# Shaping an antibody Fv against a bacterial nucleotidyl transferase domain protein

The target is a bacterial polymerase nucleotidyl transferase domain-containing protein: MHPSIERVRPDIEALCARLGVERLELFGSATGPGFDPARSDVDVVVELGRRTSDRFGAYFDLKDGLEQLLGRPVDLVIDDAVVNPYVRRAMDRQRVALYAA

The starting binder is an antibody Fv: VH: DVQLQESGPSLVKPSQTLSLTCSVTGDSFSRDSWSWIRKFPGNRLEYMGFVSSSGRTLYNPSLKSRISITRDTSKNQYYLDLNSVTTEDTATYYCANNPLDYWGQGTLVTVSA VL: DIVLTQSPATLSVTPGNSVSLSCRASQSVIEYLHWYQQKSHESPRLLIKYADERESGIPSRFSGSGSGTDFTLSINSVETEDFGMYFCQQDFSLPYTFGGGTKLEIK

The predicted pose of the binder on its target:
Amino acid sequence: MHPSIERVRPDIEALCARLGVERLELFGSATGPGFDPARSDVDVVVELGRRTSDRFGAYFDLKDGLEQLLGRPVDLVIDDAVVNPYVRRAMDRQRVALYAA
Amino acid sequence: DVQLQESGPSLVKPSQTLSLTCSVTGDSFSRDSWSWIRKFPGNRLEYMGFVSSSGRTLYNPSLKSRISITRDTSKNQYYLDLNSVTTEDTATYYCANNPLDYWGQGTLVTVSA
Amino acid sequence: DIVLTQSPATLSVTPGNSVSLSCRASQSVIEYLHWYQQKSHESPRLLIKYADERESGIPSRFSGSGSGTDFTLSINSVETEDFGMYFCQQDFSLPYTFGGGTKLEIK
């Protein structure tokens, strides 16, 4: 995990706990050696808790909080909303856990 | 304890912009997401979109080029603008929180020449 | 868009009898299916959230069941105050969608 992400990991964990996140994971370039902290978007997949109230409000609060903590754009997807099998395969190839409840 | 009240014109001409205000009382305005919903003649309900607690918006794709939802936290109000209306936009308009457990009373807007 | 199909469109019932209202989703919404009542000239009122969880203040004669694509709202011993429109709504996927409604009317 790149040091720029690891540095804010405790704050990411606190954010997830406040929002009722079940699991949060990095995928894509942020998991590998090609990550450029100055240019690369950070790809993140979230599993929200069961019966999450205002799922898409929680999505925006999480996205905004992550972008504030990381200082860069975050491409956030909700795991159970991804139905395209090509997108699913790309997400499943490389994941790094940031938070698990 | 949250109360919502829609206000705005009851009659709008075709091609104009329909503009409505939702006033929120009873607290929680800055922490909640806020929605607009409309009910057409014949009892069909349509979710129009919302504005999040951080000011982010998400719109029904059927309305994307015509809809704008904004808010003013200093007044505890949020707003609907629907551009280029036609008679098919005649409906009762409701404001509500997400997850849609508090609704305003609704306001009928008729689009007619 | 996820289409919610409610049946029947109209349900005529004598007060005291029990009824069931159906909502079918075009694809799974898991348990993100909610039920609303709307009486004439009133706003929708949340009855049941997450398929089976009764909202605070809702009488126990209302209950919900189902998951995935098939959902039921049951009203045991219908009272005169229960007549009106009933809508299901999903907030699993955007845009949120509503069913076409079931009108519950006195027989």

Numbering runs sequentially along each chain shown and follows no antibody scheme. Binder residues are marked heavy or light, and all others are the target's. Every structure and binding effect here is computed rather than measured.

The site runs from a loop carrying R50, R51, T52, S53 and D54 into a helix that presents R55, the aromatic F56 and F60, and the acidic D61 and D64. D80 and A81 lie on a separate helical stretch. Broadly, the light chain faces the arginines and the heavy chain faces D54, D61 and D64, with both reaching F56. Each mutant is built from and compared with the reference, the best design so far.

## Around the aromatic pair F56 and F60

The first mutant changes light CDR-L3, with D to L at position 91 and L to K at position 94. Light D91 grazes R55 and F56, while light L94 rests against F56. Predicted affinity is far lower, and no reliable pose emerges. A lysine may be costly beside a phenyl ring, but the two substitutions cannot be separated.

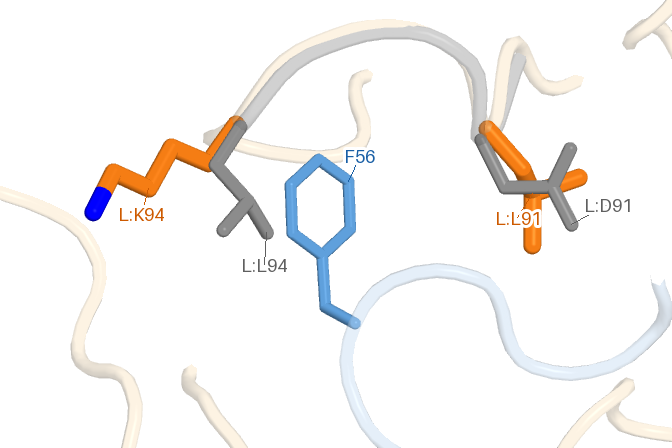
Light D to L at position 91 and L to K at position 94 are laid onto the reference pose near F56, with old side chains gray, new ones orange and target residues blue. These views use one predicted model apiece and draw its polar contacts as dashes; a bond that most other predictions lack is treated as absent in the text.

Next comes heavy T to N at position 57, where the threonine only brushes F60. The substitution is predicted to be harmless but brings no gain, so the reference stands. Asparagine is equally marginal to F60, suggesting a peripheral position.

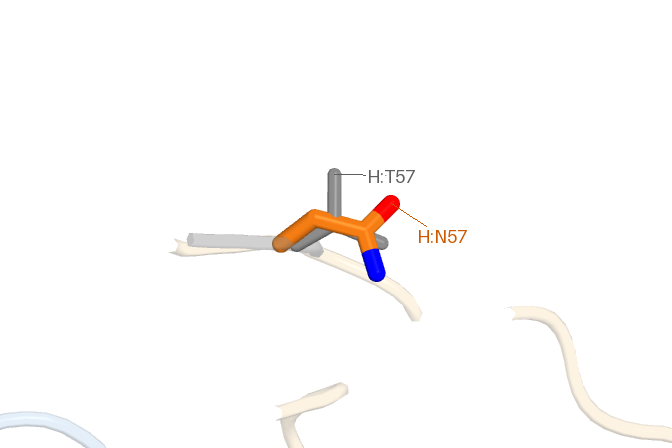
Heavy T to N at position 57 is shown, with no target residue close enough to draw.

## The arginine loop and its neighbours

One mutant combines heavy S to D at position 54, light Y to R at position 50 and light F to L at position 92. Heavy S54 hydrogen-bonds to D64, light Y50 lies against R51 and bonds to the loop backbone, and light F92 contacts R55 and D80. The modelled interaction gets much weaker, with no dependable pose. Repulsion is plausible, since both new charges would face like charges.

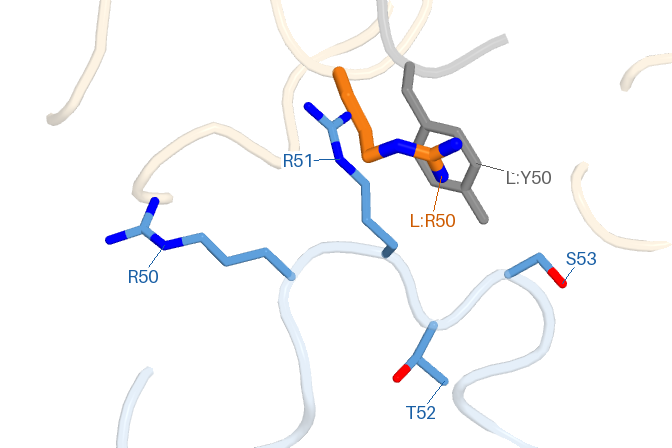
Light Y to R at position 50 is shown with R50, R51, T52 and S53.

Light S to P at position 93 replaces a serine that skims F56. This mutant is inferior by the score. Proline makes no lasting contact, and light Y32 and Y50 lose some of their hold on R51, although light Y50 gains a bond to the T52 backbone. Proline's restricted backbone may shift how the light chain sits.

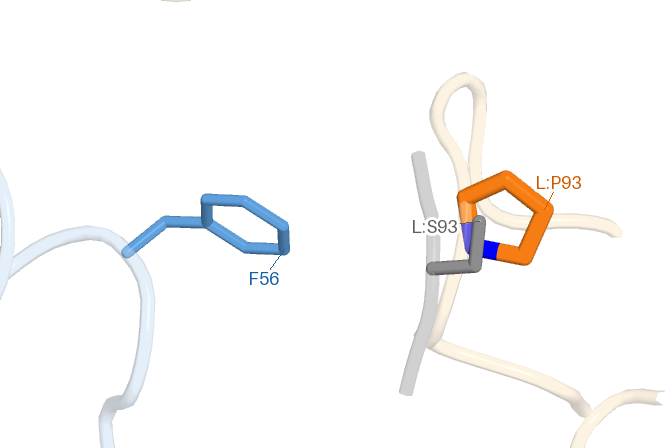
Light S to P at position 93 is shown near F56.

Light Y to L at position 50 acts on the tyrosine that lies against R51 and hydrogen-bonds to the backbone of R51 and S53. It is predicted to be harmful. Leucine engages R50 instead, and light E31 loses its salt bridge to R51. The tyrosine's ring and hydroxyl probably help align the loop with its other partners.

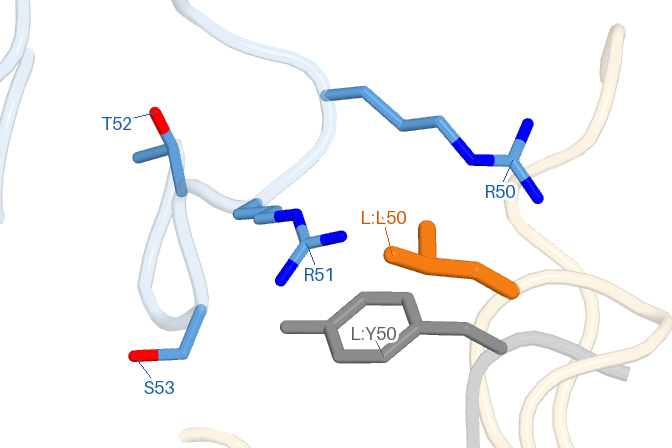
Light Y to L at position 50 is shown beside the loop from R50 to S53.

Heavy S to K at position 33 and T to L at position 57 arrive with light E to D at position 53. Heavy S33 hydrogen-bonds to D54, heavy T57 grazes F60, and light E53 pairs with R51. Predicted affinity falls sharply, and the binder cannot be placed with confidence. Lysine may be too long despite complementing D54 in charge, or aspartate too short to reach R51.

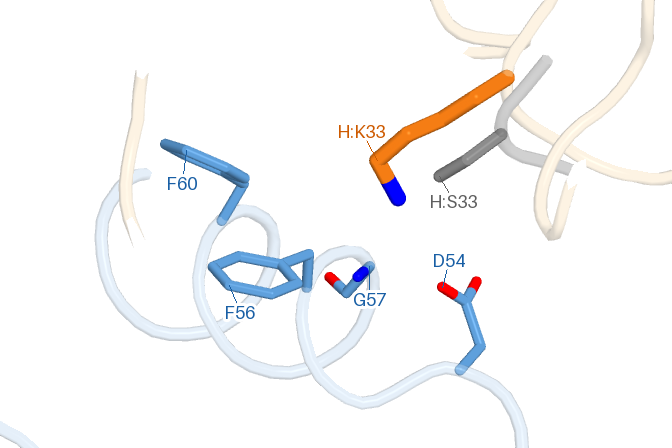
Heavy S to K at position 33 is shown with D54, F56, G57 and F60.

The light chain next takes I to V at position 30, on the fringe of D80, and L to W at position 94, against F56. The mutant is level by the score and is not kept. Valine has no steady partner, tryptophan maintains the F56 contact, and heavy L58 now reaches F56 too. Light position 94 apparently has room for a large ring.

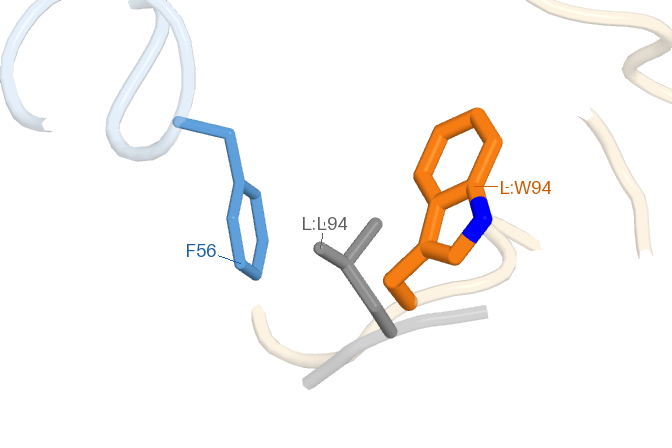
Light L to W at position 94 is shown beside F56.

Heavy S to E at position 53 is paired with light E to Q at position 31. The serine hydrogen-bonds to D61, and light E31 forms salt bridges with R50 and R51. The modelled interaction gets weaker. Heavy E53 finds R18 but sits near the like charge of D61, while light Q31 offers only hydrogen bonding to R50. Either electrostatic change could explain the loss.

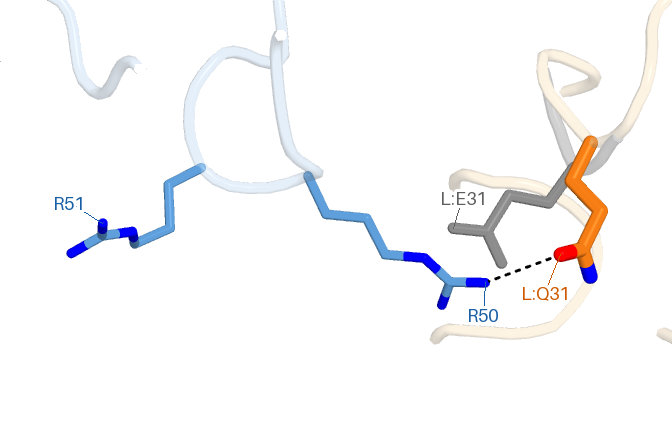
Light E to Q at position 31 is shown with R50 and R51.

## CDR-H2 and CDR-L3 along the helix

The next mutant carries heavy R to V at position 56 and L to E at position 58. Both original residues lean on F60, and heavy R56 also forms salt bridges with D64 and E67. Predicted affinity is higher, and this becomes the reference.

Valine sits against F60 and D64, and glutamate still touches F60. Heavy S52 and the backbone of heavy S54 gain hydrogen bonds to D61, and light L94 reaches F60, though heavy N98 loses its bond to D54. A closer fit along the helix may outweigh the lost salt bridges, but neither substitution is tested alone.

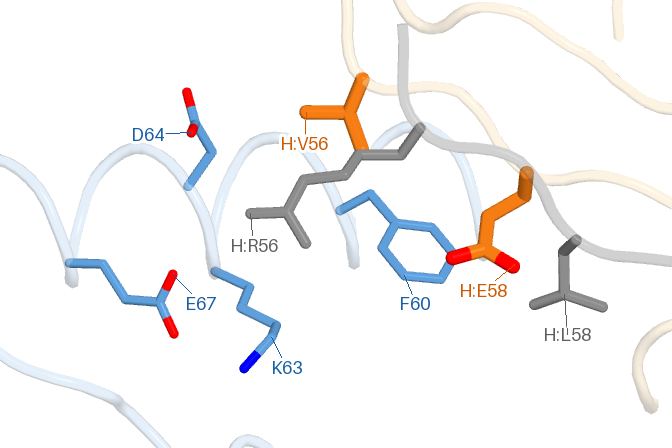
Heavy R to V at position 56 and L to E at position 58 are shown with F60, K63, D64 and E67.

Heavy S to N at position 54 comes with light Y to D at position 96. The serine now hydrogen-bonds to D61, and the tyrosine rests on F56. The pair is predicted to be harmful. Asparagine touches D61 without those bonds, and aspartate hardly reaches F56. The cost may lie in the lost bonding or in a charge beside the aromatic patch.

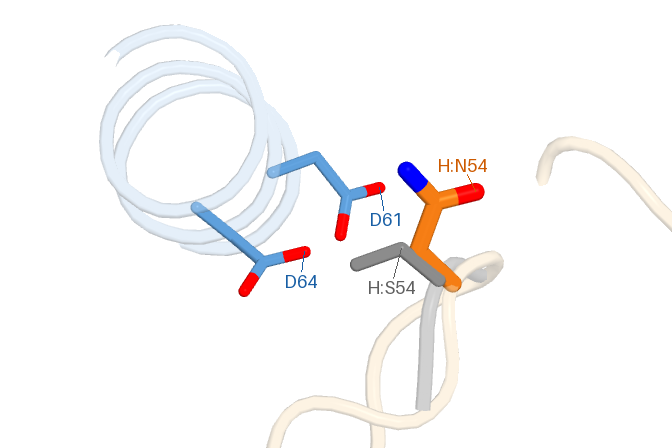
Heavy S to N at position 54 is shown with D61 and D64.

Light L to M at position 94 alters a leucine that now spans F56 and F60. Predicted affinity is lower. Methionine retains only F56, which suggests that covering both rings matters in this reference.

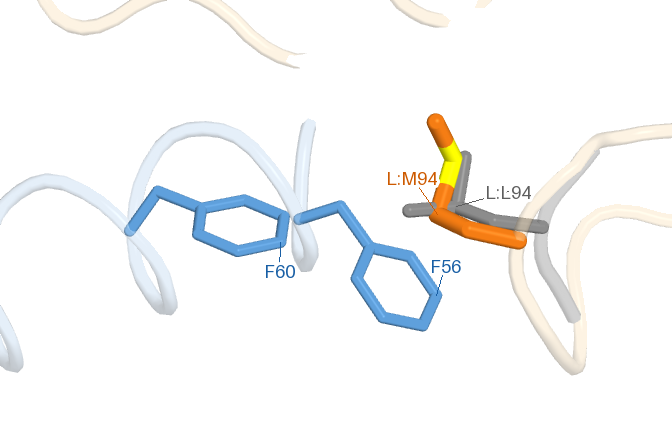
Light L to M at position 94 is shown with F56 and F60.

## Across the loop and the helix

Heavy S to D at position 52 joins light Y to F at position 50 and light S to A at position 93. Heavy S52 bonds to D61, light Y50 bonds to the backbone of R51 and T52, and light S93 grazes F56. The mutant is far inferior by the score and has no trustworthy pose. An acid facing D61 and the missing tyrosine hydroxyl are both plausible causes.

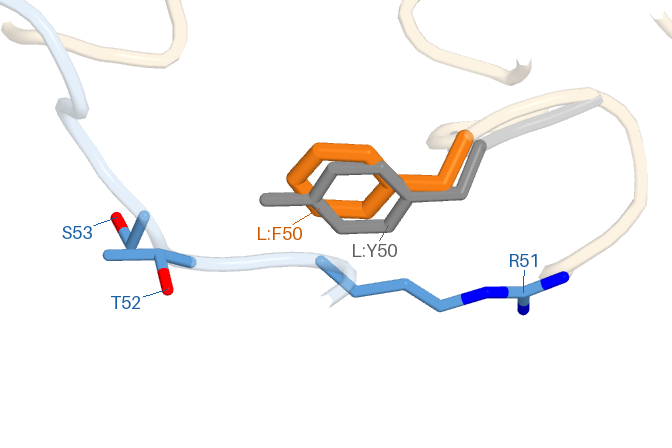
Light Y to F at position 50 is laid onto the reference pose beside R51, T52 and S53.

Another mutant makes light Y to L at position 50, F to R at position 92 and Y to F at position 96. The old residues contact the R51 loop, A81 and F56, respectively. The modelled interaction gets weaker. Light R92 and F96 keep their partners, but light L50 scarcely meets R50, and light E31 and D52 lose their salt bridges to R51. This echoes the lone leucine substitution, making light position 50 the likeliest contributor.

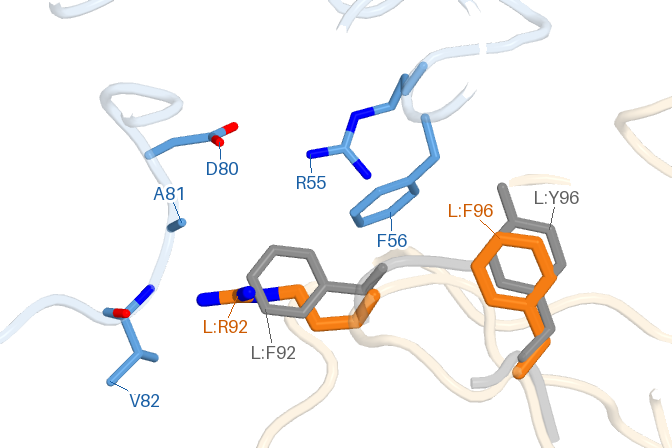
Light F to R at position 92 and Y to F at position 96 are shown with R55, F56, D80, A81 and V82.

Heavy S to T at position 52 and P to V at position 99 accompany light L to Y at position 94. The serine bonds to D61, the proline brushes S53 and D54, and the leucine covers F56 and F60. The combination is predicted to be helpful and becomes the reference.

Threonine keeps the D61 bond while adding packing against G57 and D61, valine settles against D54, and tyrosine covers both rings. Heavy N98 regains its bond to D54, although heavy S53 and the heavy S54 backbone lose theirs to D61. Better filling of space is a likely reason, with the credit undivided.

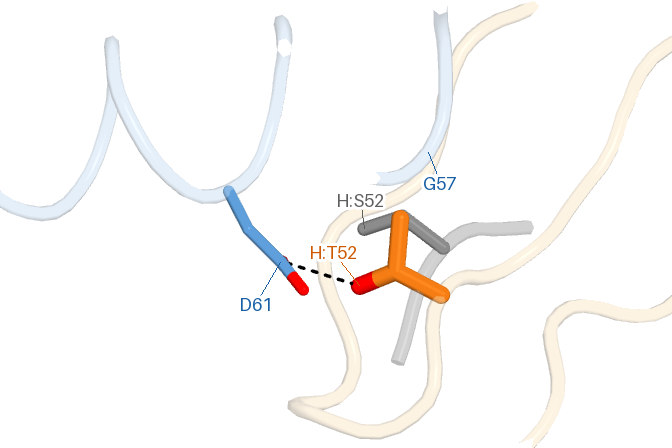
Heavy S to T at position 52 is shown with G57 and D61.

Light Y to A at position 96 replaces a ring that lies against F56. The mutant is superior by the score and is carried forward. Alanine hardly touches F56, but light D91 now packs against it. Removing bulk may let CDR-L3 settle more comfortably. The earlier aspartate was also smaller than tyrosine, but it brought a charge and a second substitution.

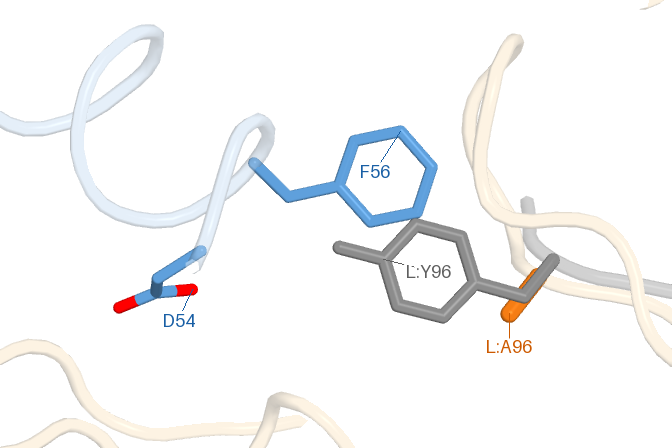
Light Y to A at position 96 is shown with D54 and F56.

## The helix flank and the rim

Heavy R to S at position 31 and S to L at position 54 are combined with light D to S at position 91. Heavy R31 has no steady partner, heavy S54 bonds to D61, and light D91 touches F56. Predicted affinity is about unchanged, and the reference stays. Heavy S31 remains free, heavy L54 rests against D61, and light S91 keeps F56. Unless the effects cancel, neither the heavy S54 hydroxyl nor the light D91 charge seems essential.

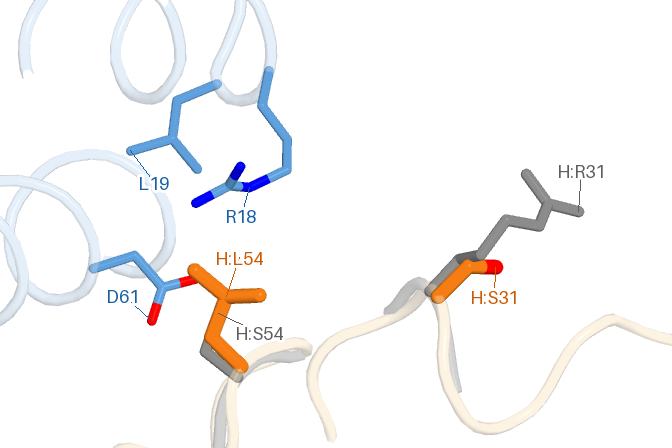
Heavy S to L at position 54 and R to S at position 31 are shown with R18, L19 and D61.

Heavy R to S at position 31 also appears with heavy E to S at position 58 and light I to L at position 30. The arginine lacks a stable contact, the glutamate touches F60, and the isoleucine touches D80. The set is predicted to be harmless, without displacing the reference. The same contacts persist, so heavy position 58 probably does not need a negative charge.

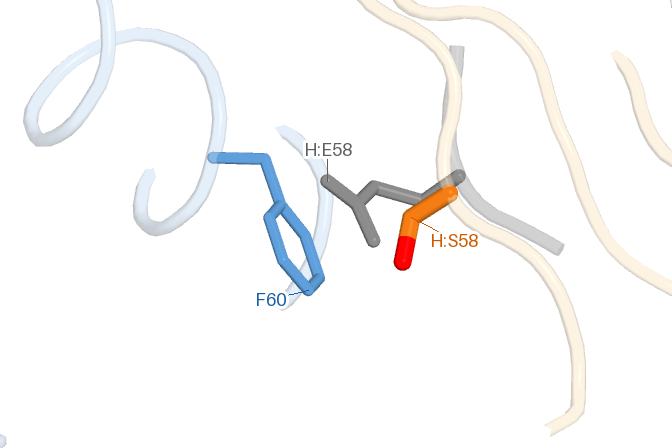
Heavy E to S at position 58 is shown beside F60.

## The whole interface

The best design overall is: VH: DVQLQESGPSLVKPSQTLSLTCSVTGDSFSRDSWSWIRKFPGNRLEYMGFVTSSGVTEYNPSLKSRISITRDTSKNQYYLDLNSVTTEDTATYYCANNVLDYWGQGTLVTVSA VL: DIVLTQSPATLSVTPGNSVSLSCRASQSVIEYLHWYQQKSHESPRLLIKYADERESGIPSRFSGSGSGTDFTLSINSVETEDFGMYFCQQDFSYPATFGGGTKLEIK

It carries heavy T52, V56, E58 and V99 with light Y94 and A96. Its predicted affinity is far higher than that of the start, and its interface is modelled with confidence.

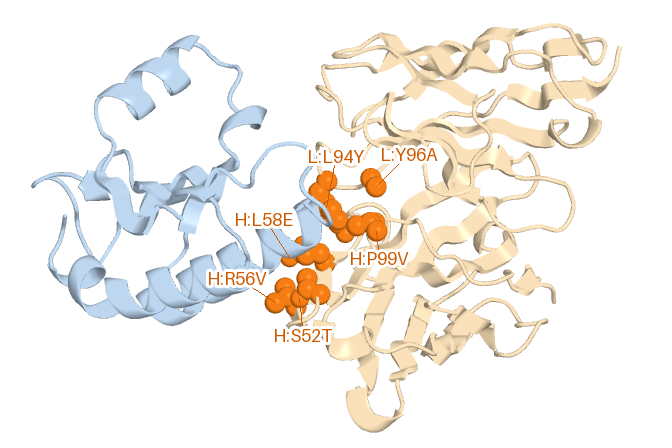
The final complex shows the target in pale blue and the binder in pale orange, with side chains that differ from the start as orange spheres.

At the target's loop, the predictions favor acids at light positions 31, 52 and 53 around R51, and tyrosines at light positions 32 and 50 to bond with the backbone. D54 is met by small polar residues, heavy S33 and N98, with heavy V99 alongside.

Along the helix, they favor covering F56 and F60 with heavy F50 and a residue such as tyrosine at light position 94, while alanine suits light position 96. Light F92 spans R55, D80 and A81. Short hydroxyl side chains at heavy positions 52 to 54 suit D61, and a compact valine at heavy position 56 fits beside D64. Heavy positions 31, 57 and 58 and light position 30 appear more tolerant.

The predictions argue against replacing light Y50, and against proline at light position 93 or methionine at light position 94. Less certainly, because these substitutions come in groups, they also disfavor acids at heavy positions 52 to 54, lysine at heavy position 33, and new charges at light positions 94 and 96 beside F56.